# Designing a nanobody against a BrnT family toxin

The target, a bacterial BrnT family toxin: MEFDWDEGNRHKNLRHGVHDWEIEEAFGGDSSTRPAASHSRFEEERFVIFGRARTSGKYLRIVYTVREIGGHRFIRPISAVEMRQREKRRYRRRQ

The starting nanobody, our binder: DVQLVESGGGLVQAGGSLGLSCAASGTIPSSKFMGWYRQAPGKQREMVATSLSEEFAIYADSAKGRFTISRDNAKNTVYLQMNSLKPEDTAVYYCNYVVFSGSGGSTDYWGQGTQVTVSS

Predicted structure:
């Protein structure tokens, strides 16, 4: 499975201090995902993954979708920020 | 060296039900997607359902309301319950595991496939 990066999303999270490669790392290890509550009016389902970027050590909250193109699935990152303190504590307790 | 083994395929009449399972051998990290694809003769392999976690999944439009994916992380096993089967569901069904490495990469594992045939 590959990540779907194009002009619409590549490097857009640098404004939040998050690199695209950090987003990709956060899907590894002991990550957790849930539906994105703030997107109920959109047709495309969105999910939030909580994961840690291994190389930088950042705790990330990432909004993404899964797209199917030509029989292949892609993870499309939409936004990423560092976890808030409460989210980080919850994430670490689940580890 | 992860191996995936599907089971539960077979012949069923239209309107019937069938349950598929896929078990993985070896040690697998907890961070993974598990899913089912299918391929009918002369068609491209298409996603049926993907389990993102024990609680959340996505479905192809053709499967919504009829198929249910579930997983047991402790057994490294994914299931597909197929209800209200139609002749159009006839295909080879493949399980798929996507394992994320933490280094920014992923590895796909595929089963050998199990035939599902739905007679009219």
């Amino acid at each position: 499975m590959e990540f779907d990066w194009d002009e619409g999303n590549r490097h857009k999270n640098l404004r939040h201090g998050v690199h695209d490669w950090e987003i990709e790392e956060a899907f590894g290890g002991d990550s957790s995902t849930r539906p994105a509550a703030s997107h109920s009016r959109f047709e495309e389902e969105r999910f939030v993954i909580f994961g840690r970027a291994r190389t930088s050590g950042k705790y990330l909250r990432i909004v993404y979708t899964v797209r199917e193109i030509g029989g292949h699935r892609f993870i499309r990152p939409i936004s990423a920020v560092e976890m808030r303190q409460r989210e980080k504590r919850r994430y670490r307790r689940r580890q | 060296d992860v191996q995936l083994v599907e089971s539960g395929g077979g012949l069923v009449q239209a309107g019937g039900s069938l349950g598929l399972s896929c078990a993985a051998s070896g040690t697998i990290p907890s961070s993974k997607f598990m899913g089912w694809y299918r391929q009918a003769p002369g068609k491209q392999r298409e996603m049926v359902a993907t389990s993102l976690s024990e609680e959340f999944a996505i479905y192809a439009d053709s499967a919504k309301g009829r198929f249910t994916i579930s997983r047991d992380n402790a057994k490294n096993t994914v299931y597909l319950q197929m209800n209200s089967l139609k002749p159009e569901d006839t295909a080879v069904y493949y399980c798929n595991y996507v394992v994320f490495s933490g280094s920014g990469g992923s590895t796909d594992y595929w089963g050998q496939g199990t035939q599902v045939t739905v007679s009219s």

The site combines the target's N-terminal M1, the helix residue F27 and a stretch of strands bearing F47, Y64, V66, R73 and I75. All three binder CDRs reach it, as does the framework, and the binder's Y37, T50 and N96 converge on the target's R73. Numbering runs sequentially along each chain, without an antibody scheme.

Every structure and outcome here comes from computer prediction, with nothing measured in an experiment. Each design edits the best design so far and is compared with it.

## CDR2 and the target's N-terminus

What happens with I58T and S106Y? The binder's I58, in CDR2, rests against the target's F47 and V66, while S106, in CDR3, hydrogen-bonds to the backbone of the target's M1.

Prediction: The pair is expected to be very harmful, leaving no reliable pose. Threonine may be too small and polar for that greasy patch, though the tyrosine could also be responsible.

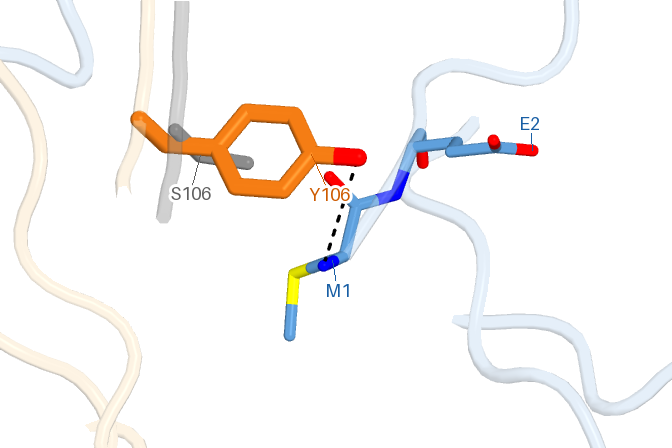
S106Y beside the target's M1 and E2, with the old side chain gray, the new one orange and target residues blue. Only one of the repeated predictions is pictured each time, with dashes for its possible hydrogen bonds; only those that persist from model to model count as bonds in the text.

How about L52Y with S103L? L52, in CDR2, leans on the target's F47, and S103, in CDR3, only grazes its E25 and R54.

Prediction: A far weaker binder is expected, with no settled placement. Tyrosine might crowd the space beside F47, but its effect cannot be separated from the leucine's.

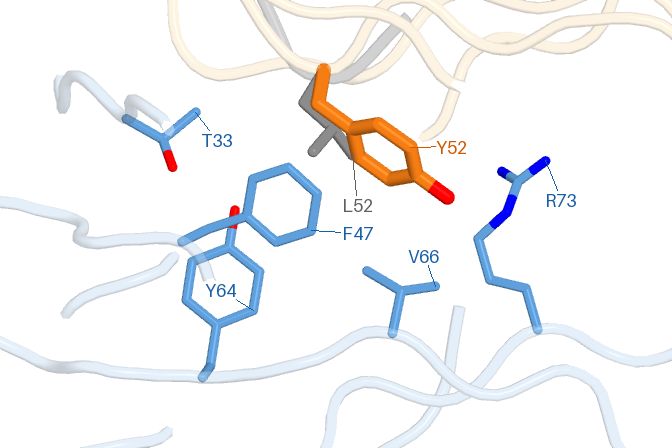
L52Y with the target's T33, F47, Y64, V66 and R73.

Suppose both side chains shrink, as in L52V and D108S? L52 touches the target's F47, and D108, in CDR3, hydrogen-bonds to its M1 backbone.

Prediction: These edits are predicted to be harmful, and the pose becomes uncertain. The shorter side chains may fall short of their partners.

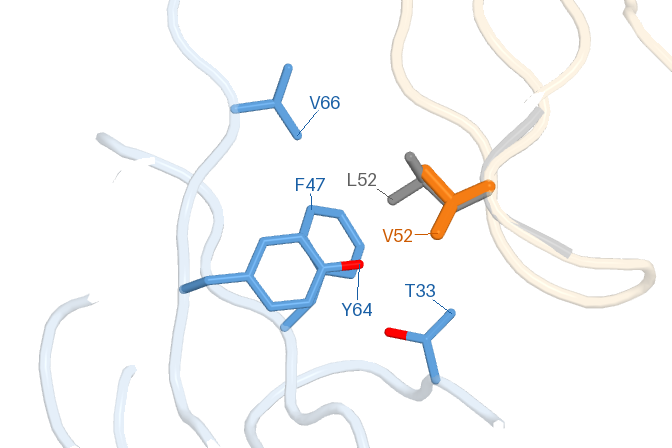
L52V overlaid on the earlier pose, with the target's T33, F47, Y64 and V66.

What if the same positions, facing the target's F47 and M1, take glutamate through L52E and D108E?

Prediction: The expected result is much weaker binding, without a dependable pose. Burying a charge against an aromatic ring is usually costly, and lengthening D108 could misplace its carboxylate.

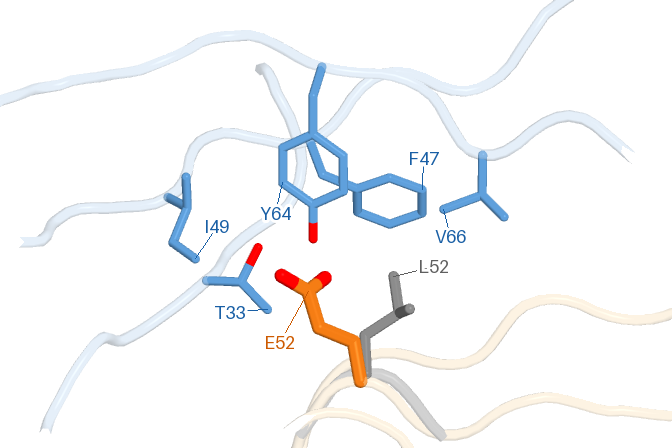
L52E overlaid on the earlier pose, near the target's F47, I49, Y64 and V66.

Where do T50S and D108L lead? T50, in CDR2, hydrogen-bonds to the target's R73, and D108 to its M1 backbone.

Prediction: Considerable harm is predicted, and no convincing complex forms. Serine keeps a hydroxyl, whereas leucine cannot replace the aspartate's hydrogen bond, which makes D108L a plausible but unproven cause.

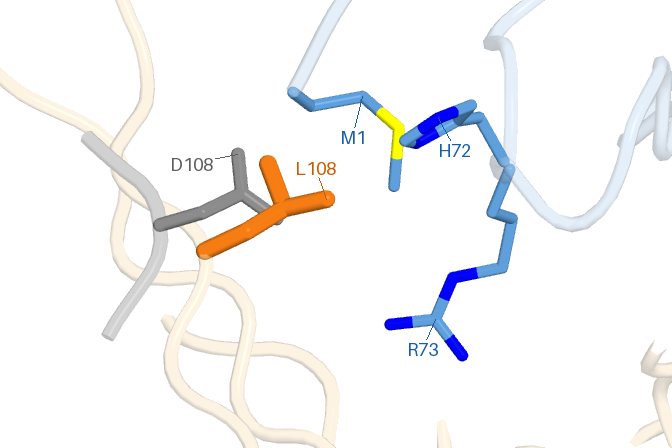
D108L with the target's M1, H72 and R73.

What about the conservative edits L52I and F100Y? L52 meets the target's F47, while F100, in CDR3, lies against its F27 and I75.

Prediction: This design is expected to be a far weaker binder, with an unresolved pose. A shifted branch or an added hydroxyl may be enough to disturb a close nonpolar fit.

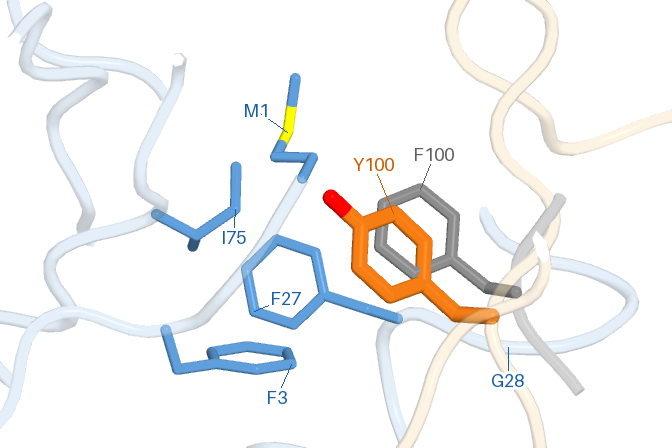
F100Y with the target's M1, F3, F27 and I75.

## CDR1 and the CDR3 loop

What follows from S31L and G102H? The binder's S31, in CDR1, hydrogen-bonds to the target's F27 backbone and to the target's own S31. G102, in CDR3, skims the target's E25, G28, G29 and R54.

Prediction: The edits are predicted to be strongly harmful, and the binder cannot be placed reliably. Leucine has no side-chain hydrogen-bonding group, and histidine may restrict the loop, but the contacts do not settle the cause.

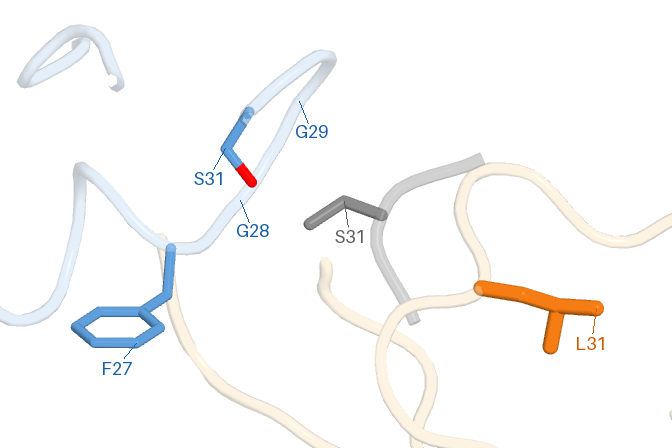
S31L overlaid on the earlier pose, beside the target's F27, G28, G29 and S31.

And S31W with S106M? These binder serines hydrogen-bond to the target, the first to its F27 backbone and S31, the second to its M1 backbone.

Prediction: A stronger binder is expected, and this becomes the best design so far. W31 retains a hydrogen bond to the F27 backbone and reaches the target's I49. M106 settles among the target's M1, E2, F3 and I75. Both probably bury more nonpolar surface, and tryptophan, unlike leucine, has a ring NH to donate. Neither edit can take sole credit.

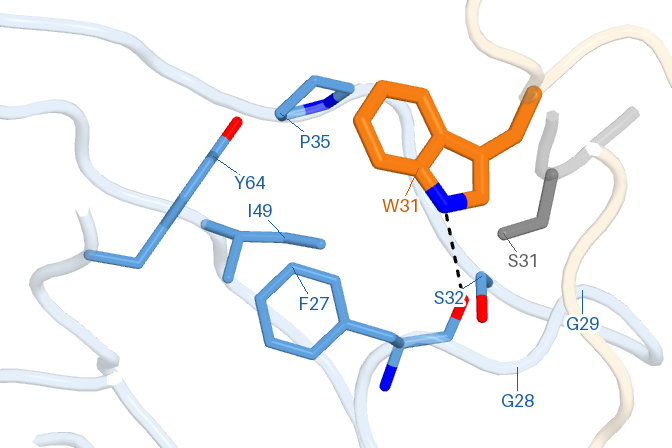
S31W with the target's F27, S32, I49 and Y64.

What do V98M and S101P do within CDR3? V98 contacts the target's M1, and S101 brushes its E25 and G28.

Prediction: Together they are predicted to be harmful. M98 lies against the target's R73 instead, and P101 makes no lasting contact. The binder's W31 and F100 gain contacts with the target's F27 and F3, respectively, but its F33 and D108 lose their hold on M1, and F56 leaves the target's F47. A loosened grip on the N-terminus may outweigh the gains.

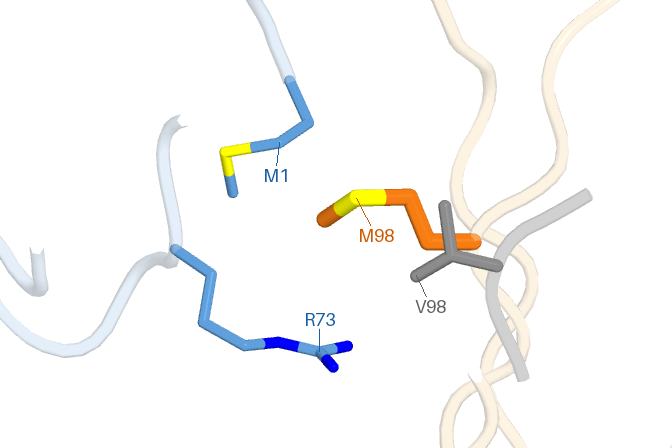
V98M with the target's M1 and R73.

How does the binder fare with F100D and D108S? F100 covers the target's F27 and I75, and D108 bonds to its M1 backbone.

Prediction: Much weaker binding is expected, with no trustworthy pose. Aspartate is probably a poor partner for those nonpolar residues, and the acid at 108 disappears as well.

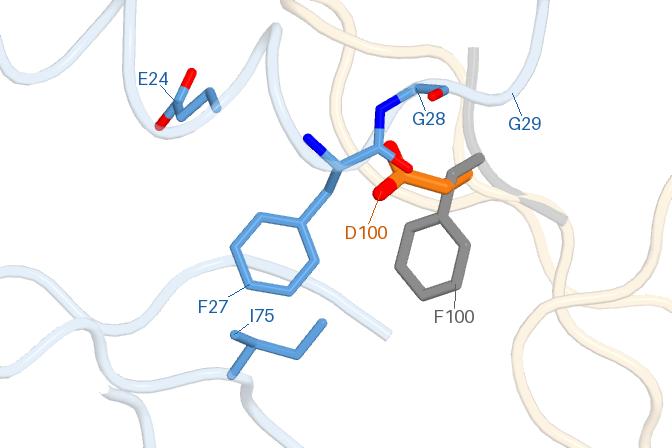
F100D overlaid on the earlier pose, near the target's E24, F27 and I75.

What comes of L52D and G102Y? L52 sits against the target's F47, while G102 passes lightly by its E25, G28 and R54.

Prediction: The combination is predicted to be very harmful, and no clear pose emerges. A short acid probably suits F47 poorly, although tyrosine could also strain CDR3.

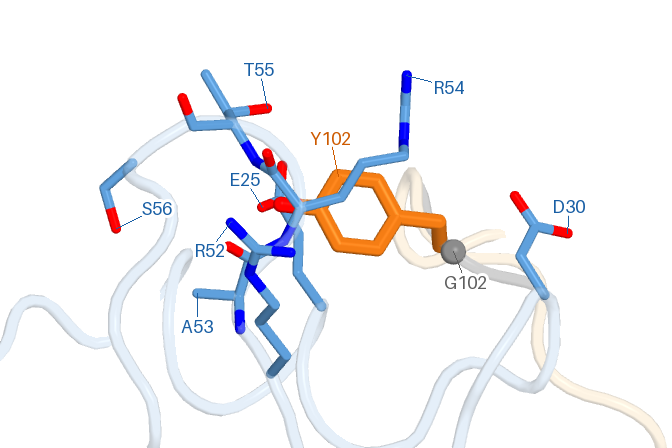
G102Y overlaid on the earlier pose, near the target's E25, D30, R52 and R54.

## The CDR2 rim and the surrounding contacts

What is the effect of F56Y with V99I? In the best design so far, F56, in CDR2, touches the target's F47, and V99, in CDR3, has no persistent partner on the target.

Prediction: The pair is predicted to be helpful and is carried forward. Y56 lies along the target's R34 and P35, and the binder's W31 gains contact with the target's S32. Tyrosine may suit this more polar rim. I99 still makes no regular contact, so any contribution from it is probably indirect.

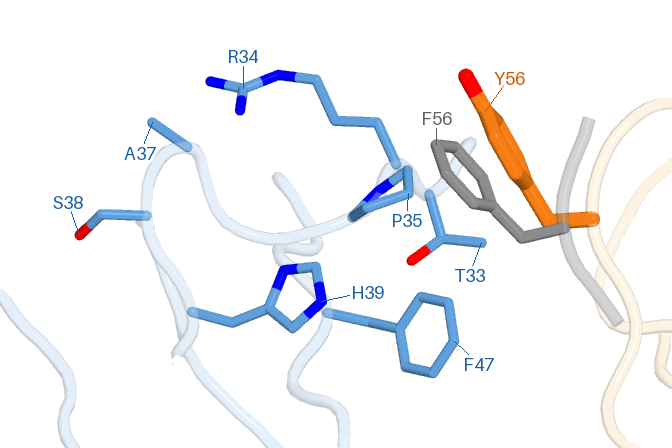
F56Y with the target's T33, R34, P35 and F47.

What happens when N96D and M106K put charges into CDR3? N96 hydrogen-bonds to the target's R73, and M106 nestles against its M1, E2, F3 and I75.

Prediction: This is expected to be a much weaker binder, lacking a credible pose. Aspartate could in principle pair with R73, and lysine with E2, but burying the charges may cost more than those pairings repay.

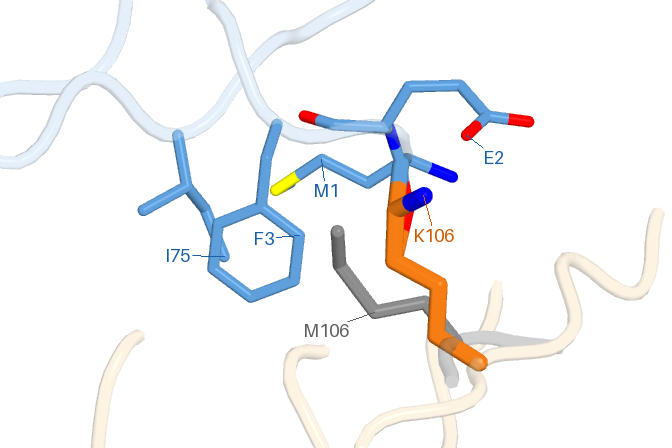
M106K with the target's M1, E2, F3 and I75.

What if W31S and Y56F restore two starting residues? W31 bonds to the target's F27 backbone and spreads over its S31, S32, T33 and I49. Y56 rests on the target's R34 and P35.

Prediction: The reversal is predicted to be harmful. The binder's S31 hydrogen-bonds to the target's F27 backbone and S31 and touches G28, while F56 meets the target's T33, R34 and P35. Losing the tryptophan's broad coverage is a likely reason, though the edits are not separated.

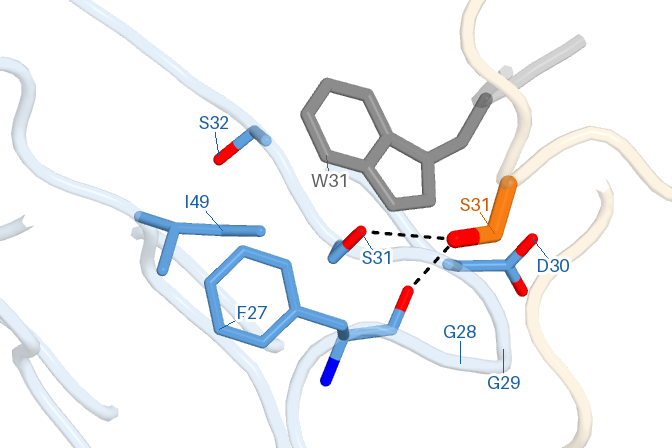
W31S with the target's F27, G28, S31, S32 and I49.

How about M106D with D108M, exchanging two CDR3 residues? M106 contacts the target's M1, E2, F3 and I75. D108 touches M1, bonds to its backbone and here forms a salt bridge with the target's R73.

Prediction: Severe harm is expected, with no well-defined pose. The loop's composition is unchanged, so placement seems to matter: the acid moves to a largely nonpolar patch, and methionine cannot form the salt bridge.

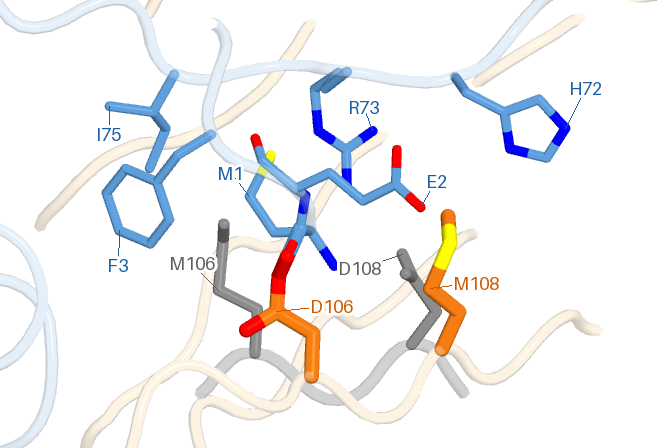
M106D and D108M with the target's M1, E2, F3, R73 and I75.

What do Y56M and G102I bring? Y56 lies against the target's R34 and P35, and G102 only skirts its E25, G28 and R54.

Prediction: A weaker binder is expected. M56 touches the target's T33, R34, P35 and F47, and I102 reaches its R54. However, the binder's W31 loses the target's S32, and its F33 loses the target's Y64. The new side chains may gain their contacts by shifting the fit elsewhere.

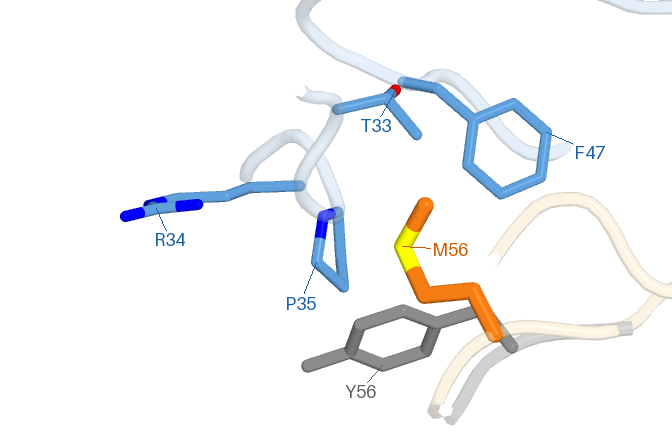
Y56M with the target's T33, R34, P35 and F47.

What about Y56A and G102S? Again the edits replace a ring against the target's R34 and P35 and a glycine just within reach of its E25, G28 and R54.

Prediction: These edits are predicted to be helpful, and both are kept. A56 contacts the target's R34, P35 and F47, and S102 meets its R54. The binder's L52 now reaches the target's V66, and its S53 touches the target's T33 and hydrogen-bonds to that backbone. Alanine may let CDR2 approach more closely, though serine could contribute too. The binder's F33 loses Y64 here as well, so that loss alone is unlikely to explain the previous outcome.

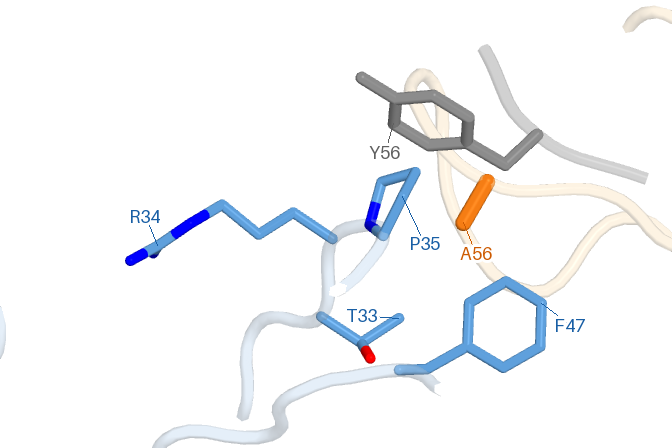
Y56A with the target's T33, R34, P35 and F47.

## What this target wants

The best design overall carries S31W, F56A, V99I, G102S and S106M: DVQLVESGGGLVQAGGSLGLSCAASGTIPSWKFMGWYRQAPGKQREMVATSLSEEAAIYADSAKGRFTISRDNAKNTVYLQMNSLKPEDTAVYYCNYVIFSSSGGMTDYWGQGTQVTVSS

It is expected to be a far stronger binder than the start, and its interface is modelled with confidence.

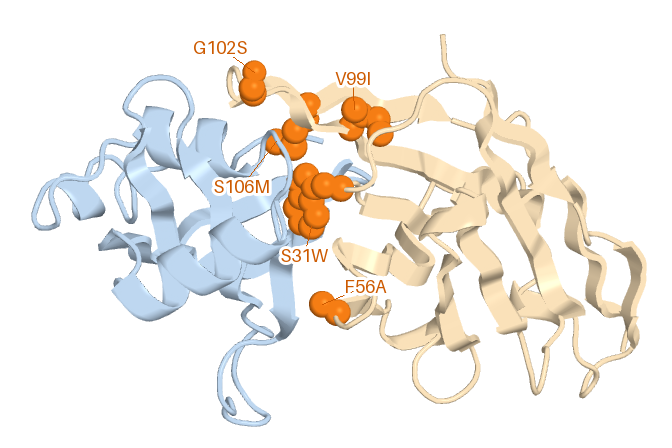
The final complex, with the target pale blue, the binder pale orange and side chains that differ from the start as orange spheres.

The predictions favor nonpolar coverage around a polar center. The binder's L52 and I58 cover the target's F47 and V66, and its F100 covers F27 and I75. The binder's F33, V98 and flexible M106 gather around the target's M1, while tryptophan at 31 combines a backbone hydrogen bond with broad contact. At the center, the binder's Y37, T50 and N96 hydrogen-bond to the target's R73, and the short acid D108 links R73 with the M1 backbone. At the edges, the favored combination is small: alanine at 56 and serine at 102.

The predictions argue against charges at binder positions 52, 100 and 106, bulky residues at 102, and replacing L52 or D108 even conservatively. Because every design changes two residues, these preferences are inferences from pairs of edits.